Minibinder variants against acyl carrier protein

The target was acyl carrier protein from Alphaproteobacteria.

Target sequence: MSFDRDTAEVKNWMNMFRWVVKLIRDEYGISEEKLTRHAHIDTDIGLSNEQLEEVVEIISKSFSITFPSGTLDELVKFEELCMLAAWMHGLYKRPEYLGDAYVAAVVALNPRAQA

Starting binder sequence: SEAELYERLRRARERLERLRRELEESGGRGSRELREAVQDAAAEYIFLLAIVKGREFERMREDDEFYRRNQ

Modelled complex:
Amino acid sequence: MSFDRDTAEVKNWMNMFRWVVKLIRDEYGISEEKLTRHAHIDTDIGLSNEQLEEVVEIISKSFSITFPSGTLDELVKFEELCMLAAWMHGLYKRPEYLGDAYVAAVVALNPRAQA
Amino acid sequence: SEAELYERLRRARERLERLRRELEESGGRGSRELREAVQDAAAEYIFLLAIVKGREFERMREDDEFYRRNQ
């Protein structure tokens, strides 16, 4: 068991989460209180679909990652966006809830993502 | 330079805000050309913002590694 490795991955995930929270607060004026791990992206945060697409574009360019087509239609919780970004960038493990077809699409588009 | 990048970002945001205000005030008159200018300004702003924000994230990680190595 590697406590140092697990701690580093959790820290990188949490750094990604905090970074995305700051981005949304700074650019769209949304209260940090609405940007919780379990917040539902489409109902709890207050971003329009266009604003969410802009957020995803900023993340994609900032970390040189590519979300497979249809990702936004399937995301439910805010933490899922942040975990996916961290995974695609190579800073975090693959989220366990993902189906095989989606995992294959991510790995094809993002060299740093570990299957 | 980093200072030049932040200055370009600031100018890009100001241009985007100005164009959005102009679009709102026009009420749709001349809207196609103005809407395209707004889209172009938004794309430039997002591009520069992503560079700046990506660099800020990498510095945060490097600072953590620095403290870890300098015990």
């Amino acid at each position: 068991m590697s406590f140092d490795r697990d701690t580093a991955e959790v820290k990188n995930w949490m750094n990604m989460f905090r970074w995305v929270v700051k981005l949304i607060r700074d650019e769209y004026g949304i209260s940090e209180e609405k940007l919780t791990r379990h917040a539902h992206i489409d109902t709890d945060i207050g971003l329009s679909n266009e604003q969410l697409e802009e957020v995803v574009e900023i993340i994609s360019k900032s970390f040189s990652i590519t979300f497979p087509s249809g990702t936004l239609d399937e995301l439910v919780k805010f933490e899922e966006l942040c975990m996916l970004a961290a995974w695609m960038h190579g800073l975090y493990k693959r989220p366990e809830y993902l189906g095989d077809a989606y995992v294959a699409a991510v790995v094809a588009l993002n060299p740093r993502a570990q299957a | 330079s980093e200072a030049e990048l932040y200055e370009r970002l600031r100018r890009a945001r100001e241009r985007l805000e100005r164009l959005r205000r102009e679009l709102e005030e026009s009420g749709g008159r001349g809207s196609r050309e103005l809407r395209e200018a707004v889209q172009d300004a938004a794309a430039e702003y997002i591009f520069l913002l992503a560079i700046v924000k990506g660099r800020e994230f990498e510095r945060m990680r490097e600072d953590d590694e620095f403290y870890r190595r300098n015990q």

All structures and outcomes described here were predicted by a model, and none was measured in an experiment.

With the mutation A42K, binding to the target was predicted to be better than in the starting design. A42, on the binder's second helix, had no consistent contact, whereas the lysine lay against target E54 and formed a salt bridge with it. Elsewhere, binder D64 lost its salt bridge with target K11 and gained a hydrogen bond to target N15. The benefit probably came from bringing a long, positive side chain within reach of an acidic residue. This variant became the reference, the design on which further mutations were made and against which they were compared.

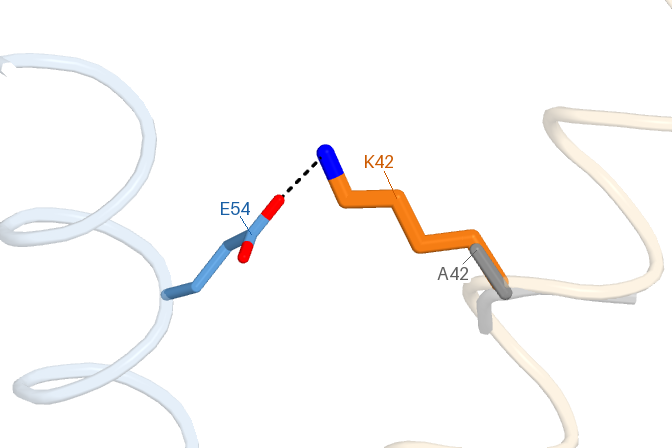
A42K beside target E54, with the old side chain in gray, the new one in orange and the target residue in blue. Dashes in these pictures mark polar contacts in a single prediction; the discussion ignores those that don't recur across predictions.

Against that reference, F47S came out better in the prediction. F47, on the second helix, had not engaged the target in any lasting way, and the serine only grazed target K61. So faint a contact hardly explained the gain, though removing a bulky hydrophobic group that had no partner on the target may have helped. F47S was kept, making the reference A42K+F47S.

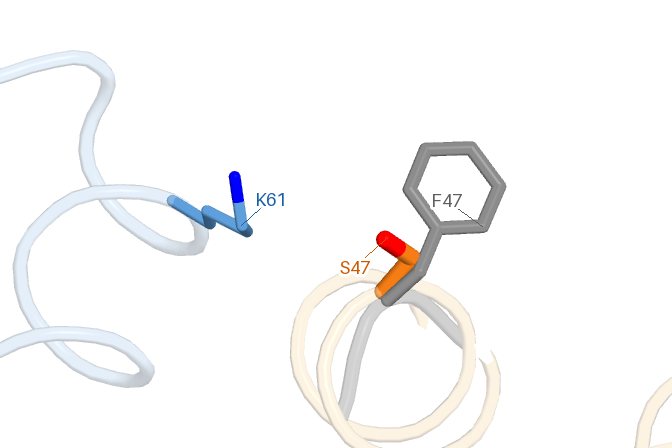
F47S on the binder, with target K61.

F57V left the design a far weaker predicted binder. From the second helix, the phenylalanine ring had rested against target N15, M16, W19, F63 and L91, a largely hydrophobic patch. With valine, the binder could not be placed reliably on the target. A short, branched side chain presumably could not fill the space that the ring had occupied. F57 was retained.

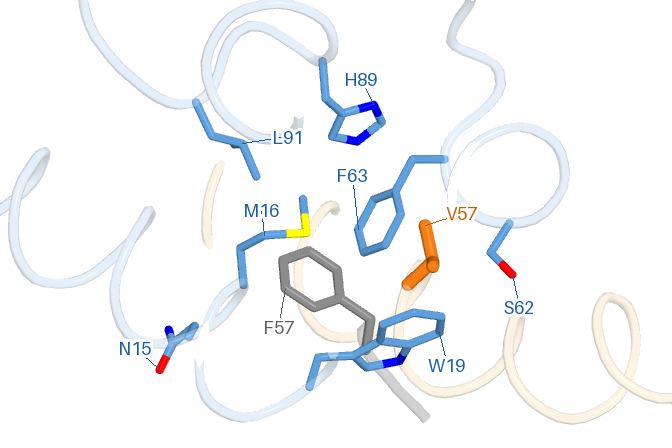
F57V among target residues including N15, M16, W19, F63 and L91.

When A50Q was made, the expected binding was much poorer. A50, on the second helix, had sat against target K61 and S62, with a backbone hydrogen bond to S62. The glutamine variant gave no dependable bound arrangement. The helix seemed to pass so close to the target here that there was room for little more than a methyl group. The reference stayed unchanged.

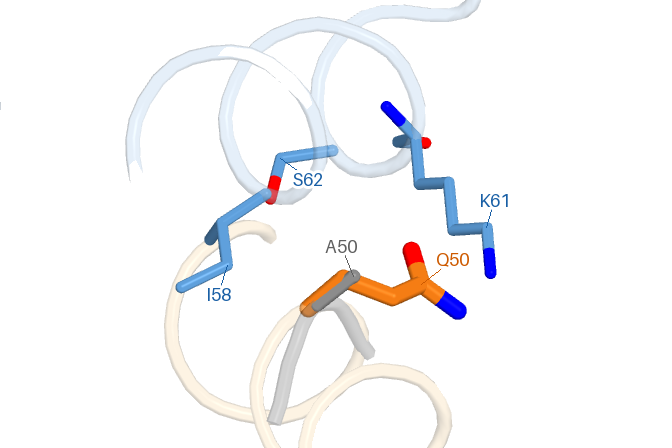
A50Q with target I58, K61 and S62.

Compared with the reference, A50E was computed to be far worse. The binder adopted a different pose, in which the glutamate lay near the like charge of target E80 instead of making alanine's contacts with target K61 and S62. Since neutral glutamine had also fared badly, size was a likelier common cause than charge. The mutation was dropped.

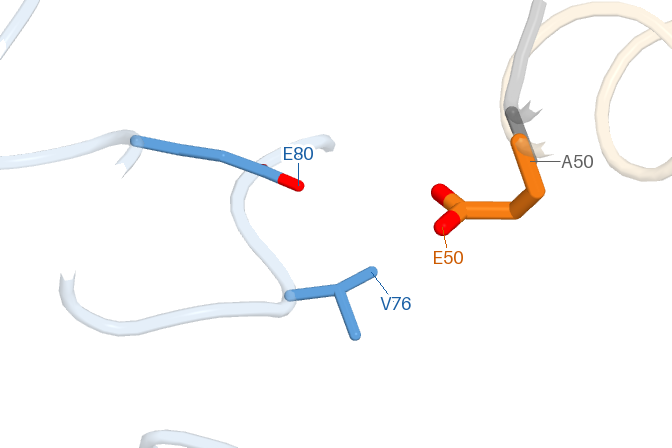
A50E with target V76 and E80, the old binder superimposed on the new pose.

Y45N made the design a much weaker binder in the model. Y45, on the second helix, had formed a hydrogen bond to target E27, while the asparagine found no regular partner. Asparagine can also donate hydrogen bonds, but it was probably too short to reach the carboxylate. Y45 stayed.

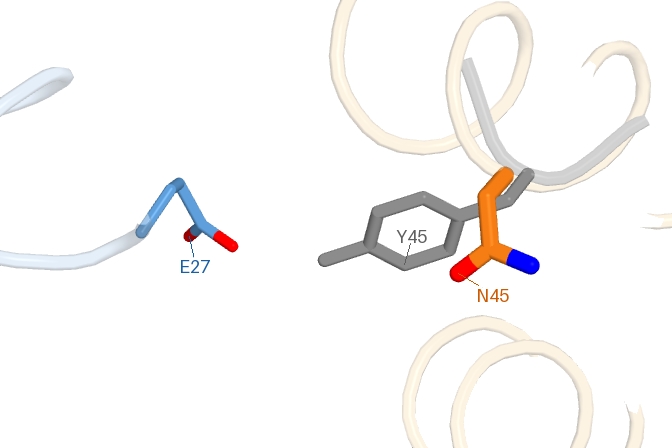
Y45N on the binder, with target E27.

With R20Y in place, predicted binding was comparable to that of the reference. R20 had reached from the binder's first helix to form salt bridges with target E50 and E54, and the tyrosine merely brushed E54. Those bridges appeared dispensable, perhaps because binder K42 already supplied a positive charge to the same acidic patch. The mutation was not carried forward.

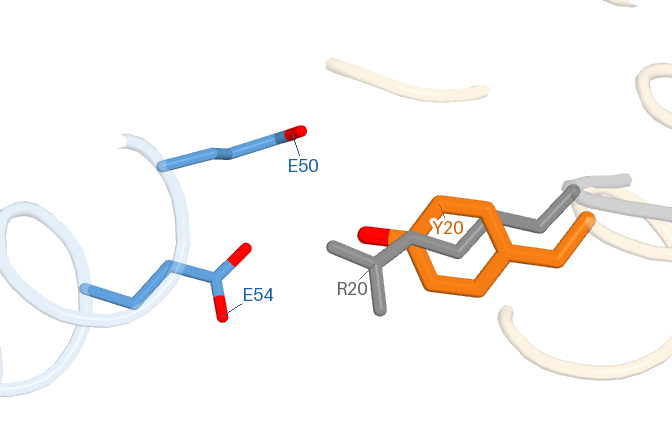
R20Y with target E50 and E54.

Set against the reference, L49V was predicted to be far worse. L49, on the second helix, had leaned on target E27 and I58, and valine still touched both, but binder K42 lost its salt bridges with target E50 and E54. Valine is shorter than leucine and less suited to a helix, so it may have altered how the helix sat, with effects beyond its own position. L49 was retained.

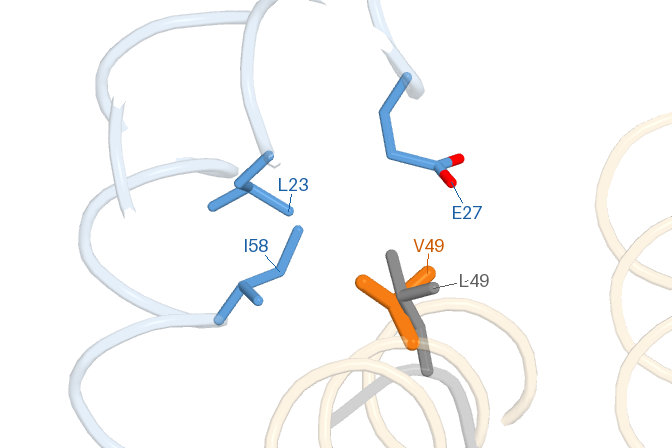
L49V with target L23, E27 and I58.

R61M left the design a stronger predicted binder. R61, on the second helix, had only skimmed target N12, N15 and L91, whereas methionine settled against N12 and N15. A flexible, uncharged side chain plausibly suited this neutral surface beside the hydrophobic patch, where arginine had formed no salt bridge. The mutation was kept, and the reference became A42K+F47S+R61M.

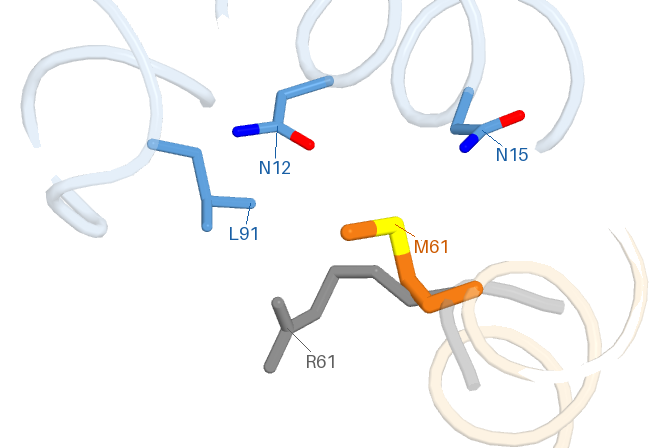
R61M with target N12, N15 and L91.

When E56D was made on this new reference, the modelled binding was about the same. E56, on the second helix, had formed a salt bridge with target K22, and the shorter aspartate held no lasting contact. The pairing apparently contributed little, as is common for salt bridges open to water. The reference kept E56.

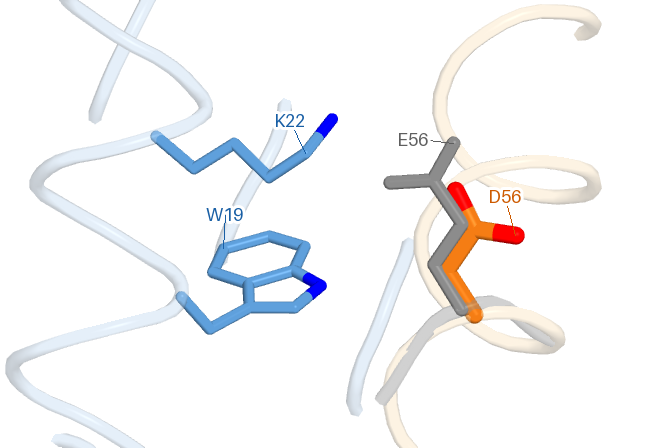
E56D with target W19 and K22.

Relative to the reference, F57M came out far worse in the prediction. Methionine preserved the ring's contacts with target N15, M16, W19 and F63 but not with L91, and binder A50 no longer nestled against target S62. Together with F57V, this suggested that hydrophobic character alone was insufficient and that the patch favored the breadth and rigidity of an aromatic ring. The variant was set aside.

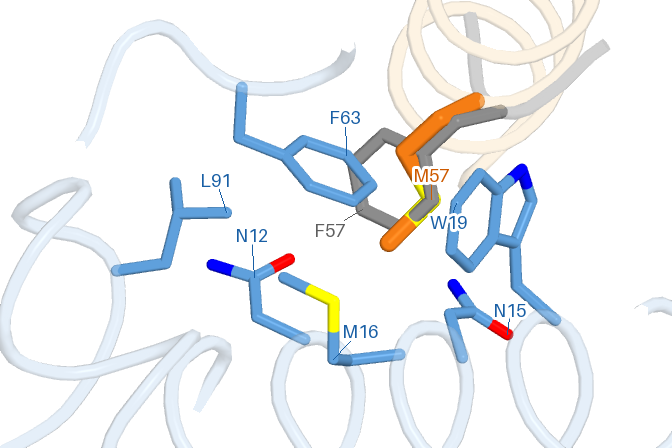
F57M with target N12, N15, M16, W19, F63 and L91.

I46W turned the design into a much weaker predicted binder. I46, on the second helix, had fitted among target E54, E57, I58 and K61, of which tryptophan retained only E54 and I58. The losses spread along the binder: R20 gave up its salt bridge with target E54, K42 its packing against the same residue, and L49 its contact with target I58. The large indole probably wedged the surfaces apart. I46 stayed.

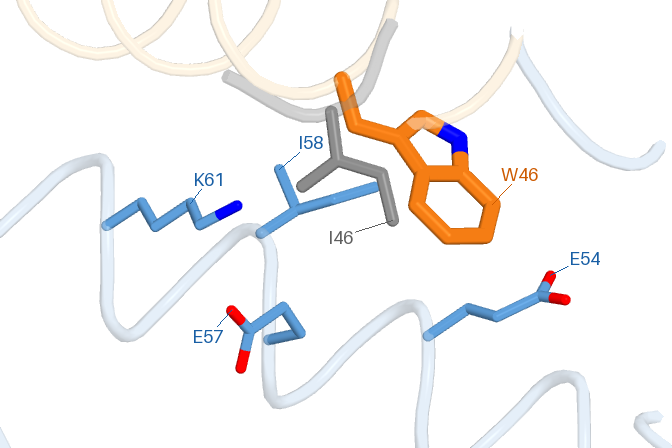
I46W with target E54, E57, I58 and K61.

With K53I, binding was expected to be far poorer. K53, on the second helix, had stretched along target W19 and L23, made a backbone hydrogen bond to W19 and formed a salt bridge with target D26, despite the like charge of target K22 nearby. Isoleucine touched target S62 instead. Binder E56 gained contact with target W19, while binder I46 lost contact with target K61. Lysine seemed to fit because it offered both a long nonpolar stem and a positive tip, which isoleucine could not reproduce. K53 was retained.

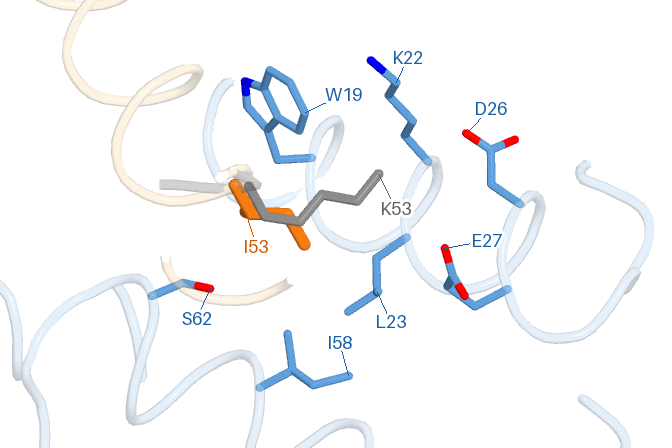
K53I with target residues including W19, K22, L23, D26 and S62.

In comparison with the reference, E24A was computed to be roughly equivalent. Neither glutamate nor alanine at this first-helix position made a persistent contact with the target, consistent with the lack of effect. The mutation was not adopted.

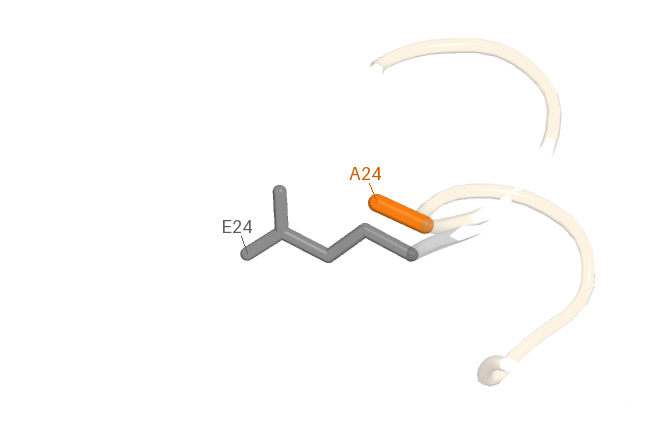
E24A on the binder, with no target residue near enough to draw.

A50Y left a far weaker binder in the prediction. Where alanine had fitted snugly against target K61 and S62, tyrosine gave no trustworthy placement of the binder. An amide, an acid and an aromatic ring had now all been costly here, which pointed to a shortage of space. A50 remained in the reference.

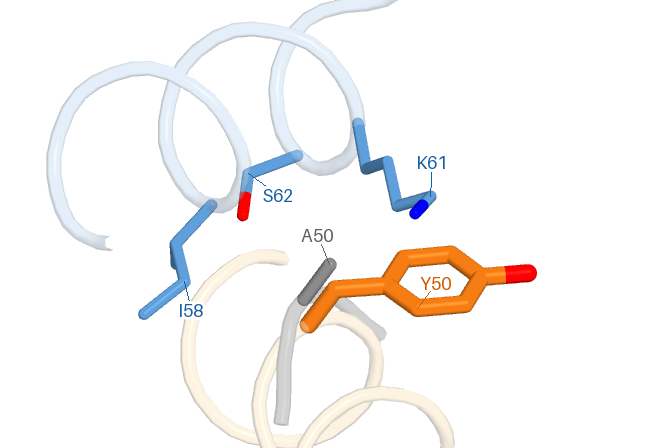
A50Y with target I58, K61 and S62.

When R69L was introduced, predicted binding stayed comparable. The position lay near the binder's C-terminus on the second helix, and neither side chain engaged the target consistently, so its charge seemed to matter little. The reference was unchanged.

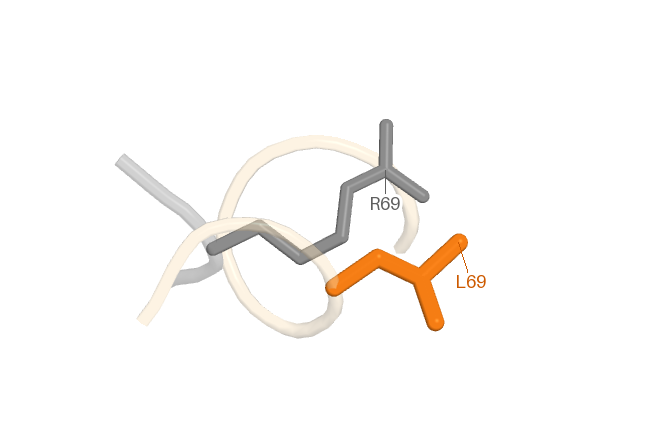
R69L on the binder, with no target residue close enough to show.

Against the reference, L49Q was modelled as far worse. Glutamine kept leucine's contacts with target E27 and I58, added one with target L23 and formed a hydrogen bond to E27, while binder I46 lost its packing against target E54. The added contacts may not have repaid the cost of taking a polar amide out of water. Both this variant and L49V disturbed contacts with target E54, hinting that leucine's shape helped to seat the helix. L49 was kept.

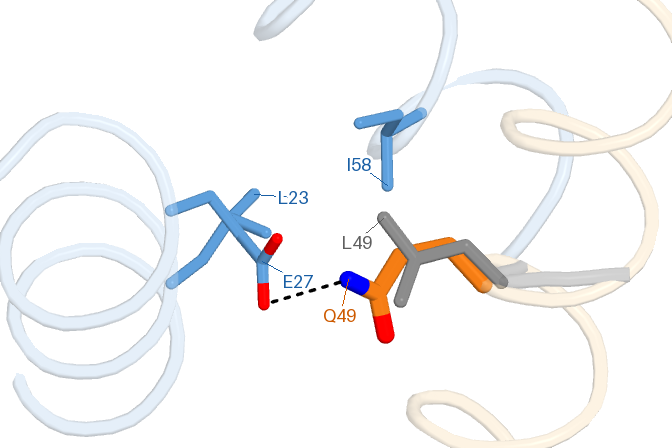
L49Q with target L23, E27 and I58.

The best design of the series was A42K+F47S+R61M. It was predicted to bind far better than the starting design, and its interface was modelled with confidence.

Final binder sequence: SEAELYERLRRARERLERLRRELEESGGRGSRELREAVQDAKAEYISLLAIVKGREFERMMEDDEFYRRNQ

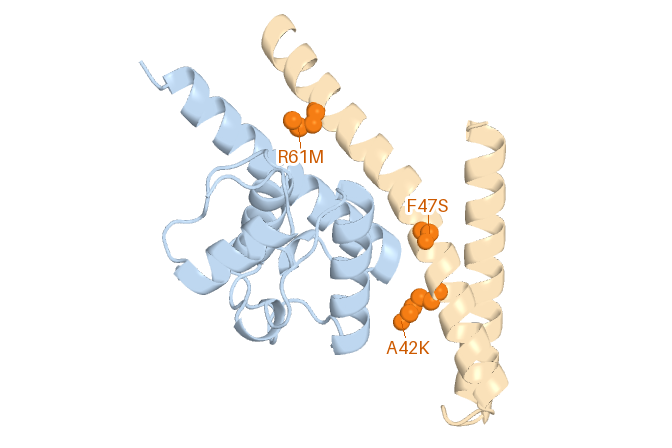
The whole final complex, with the target in pale blue, the binder in pale orange and the side chains changed by A42K+F47S+R61M as orange spheres.

Overall, the predictions favored an interface carried by the binder's second helix. They called for an aromatic ring at binder position 57 against target M16, W19, F63 and L91, and a small alanine at 50 against target K61 and S62. Isoleucine at 46 and leucine at 49 suited the surface around target I58. Lysine at 53 spanned target W19 and L23 to reach D26, and tyrosine at 45 had the length to bond with target E27. Around this core, the predictions preferred a positive side chain at binder position 42 facing target E50 and E54, a small polar one at 47, and methionine at 61 beside target N12 and N15.

Binder positions 20, 24, 56 and 69 each tolerated the one mutation tried there. The changes to avoid, according to the predictions, were added bulk at 46 or 50, loss of the ring at 57, shorter side chains at 45 or 53, and a beta-branched or polar replacement for leucine at 49.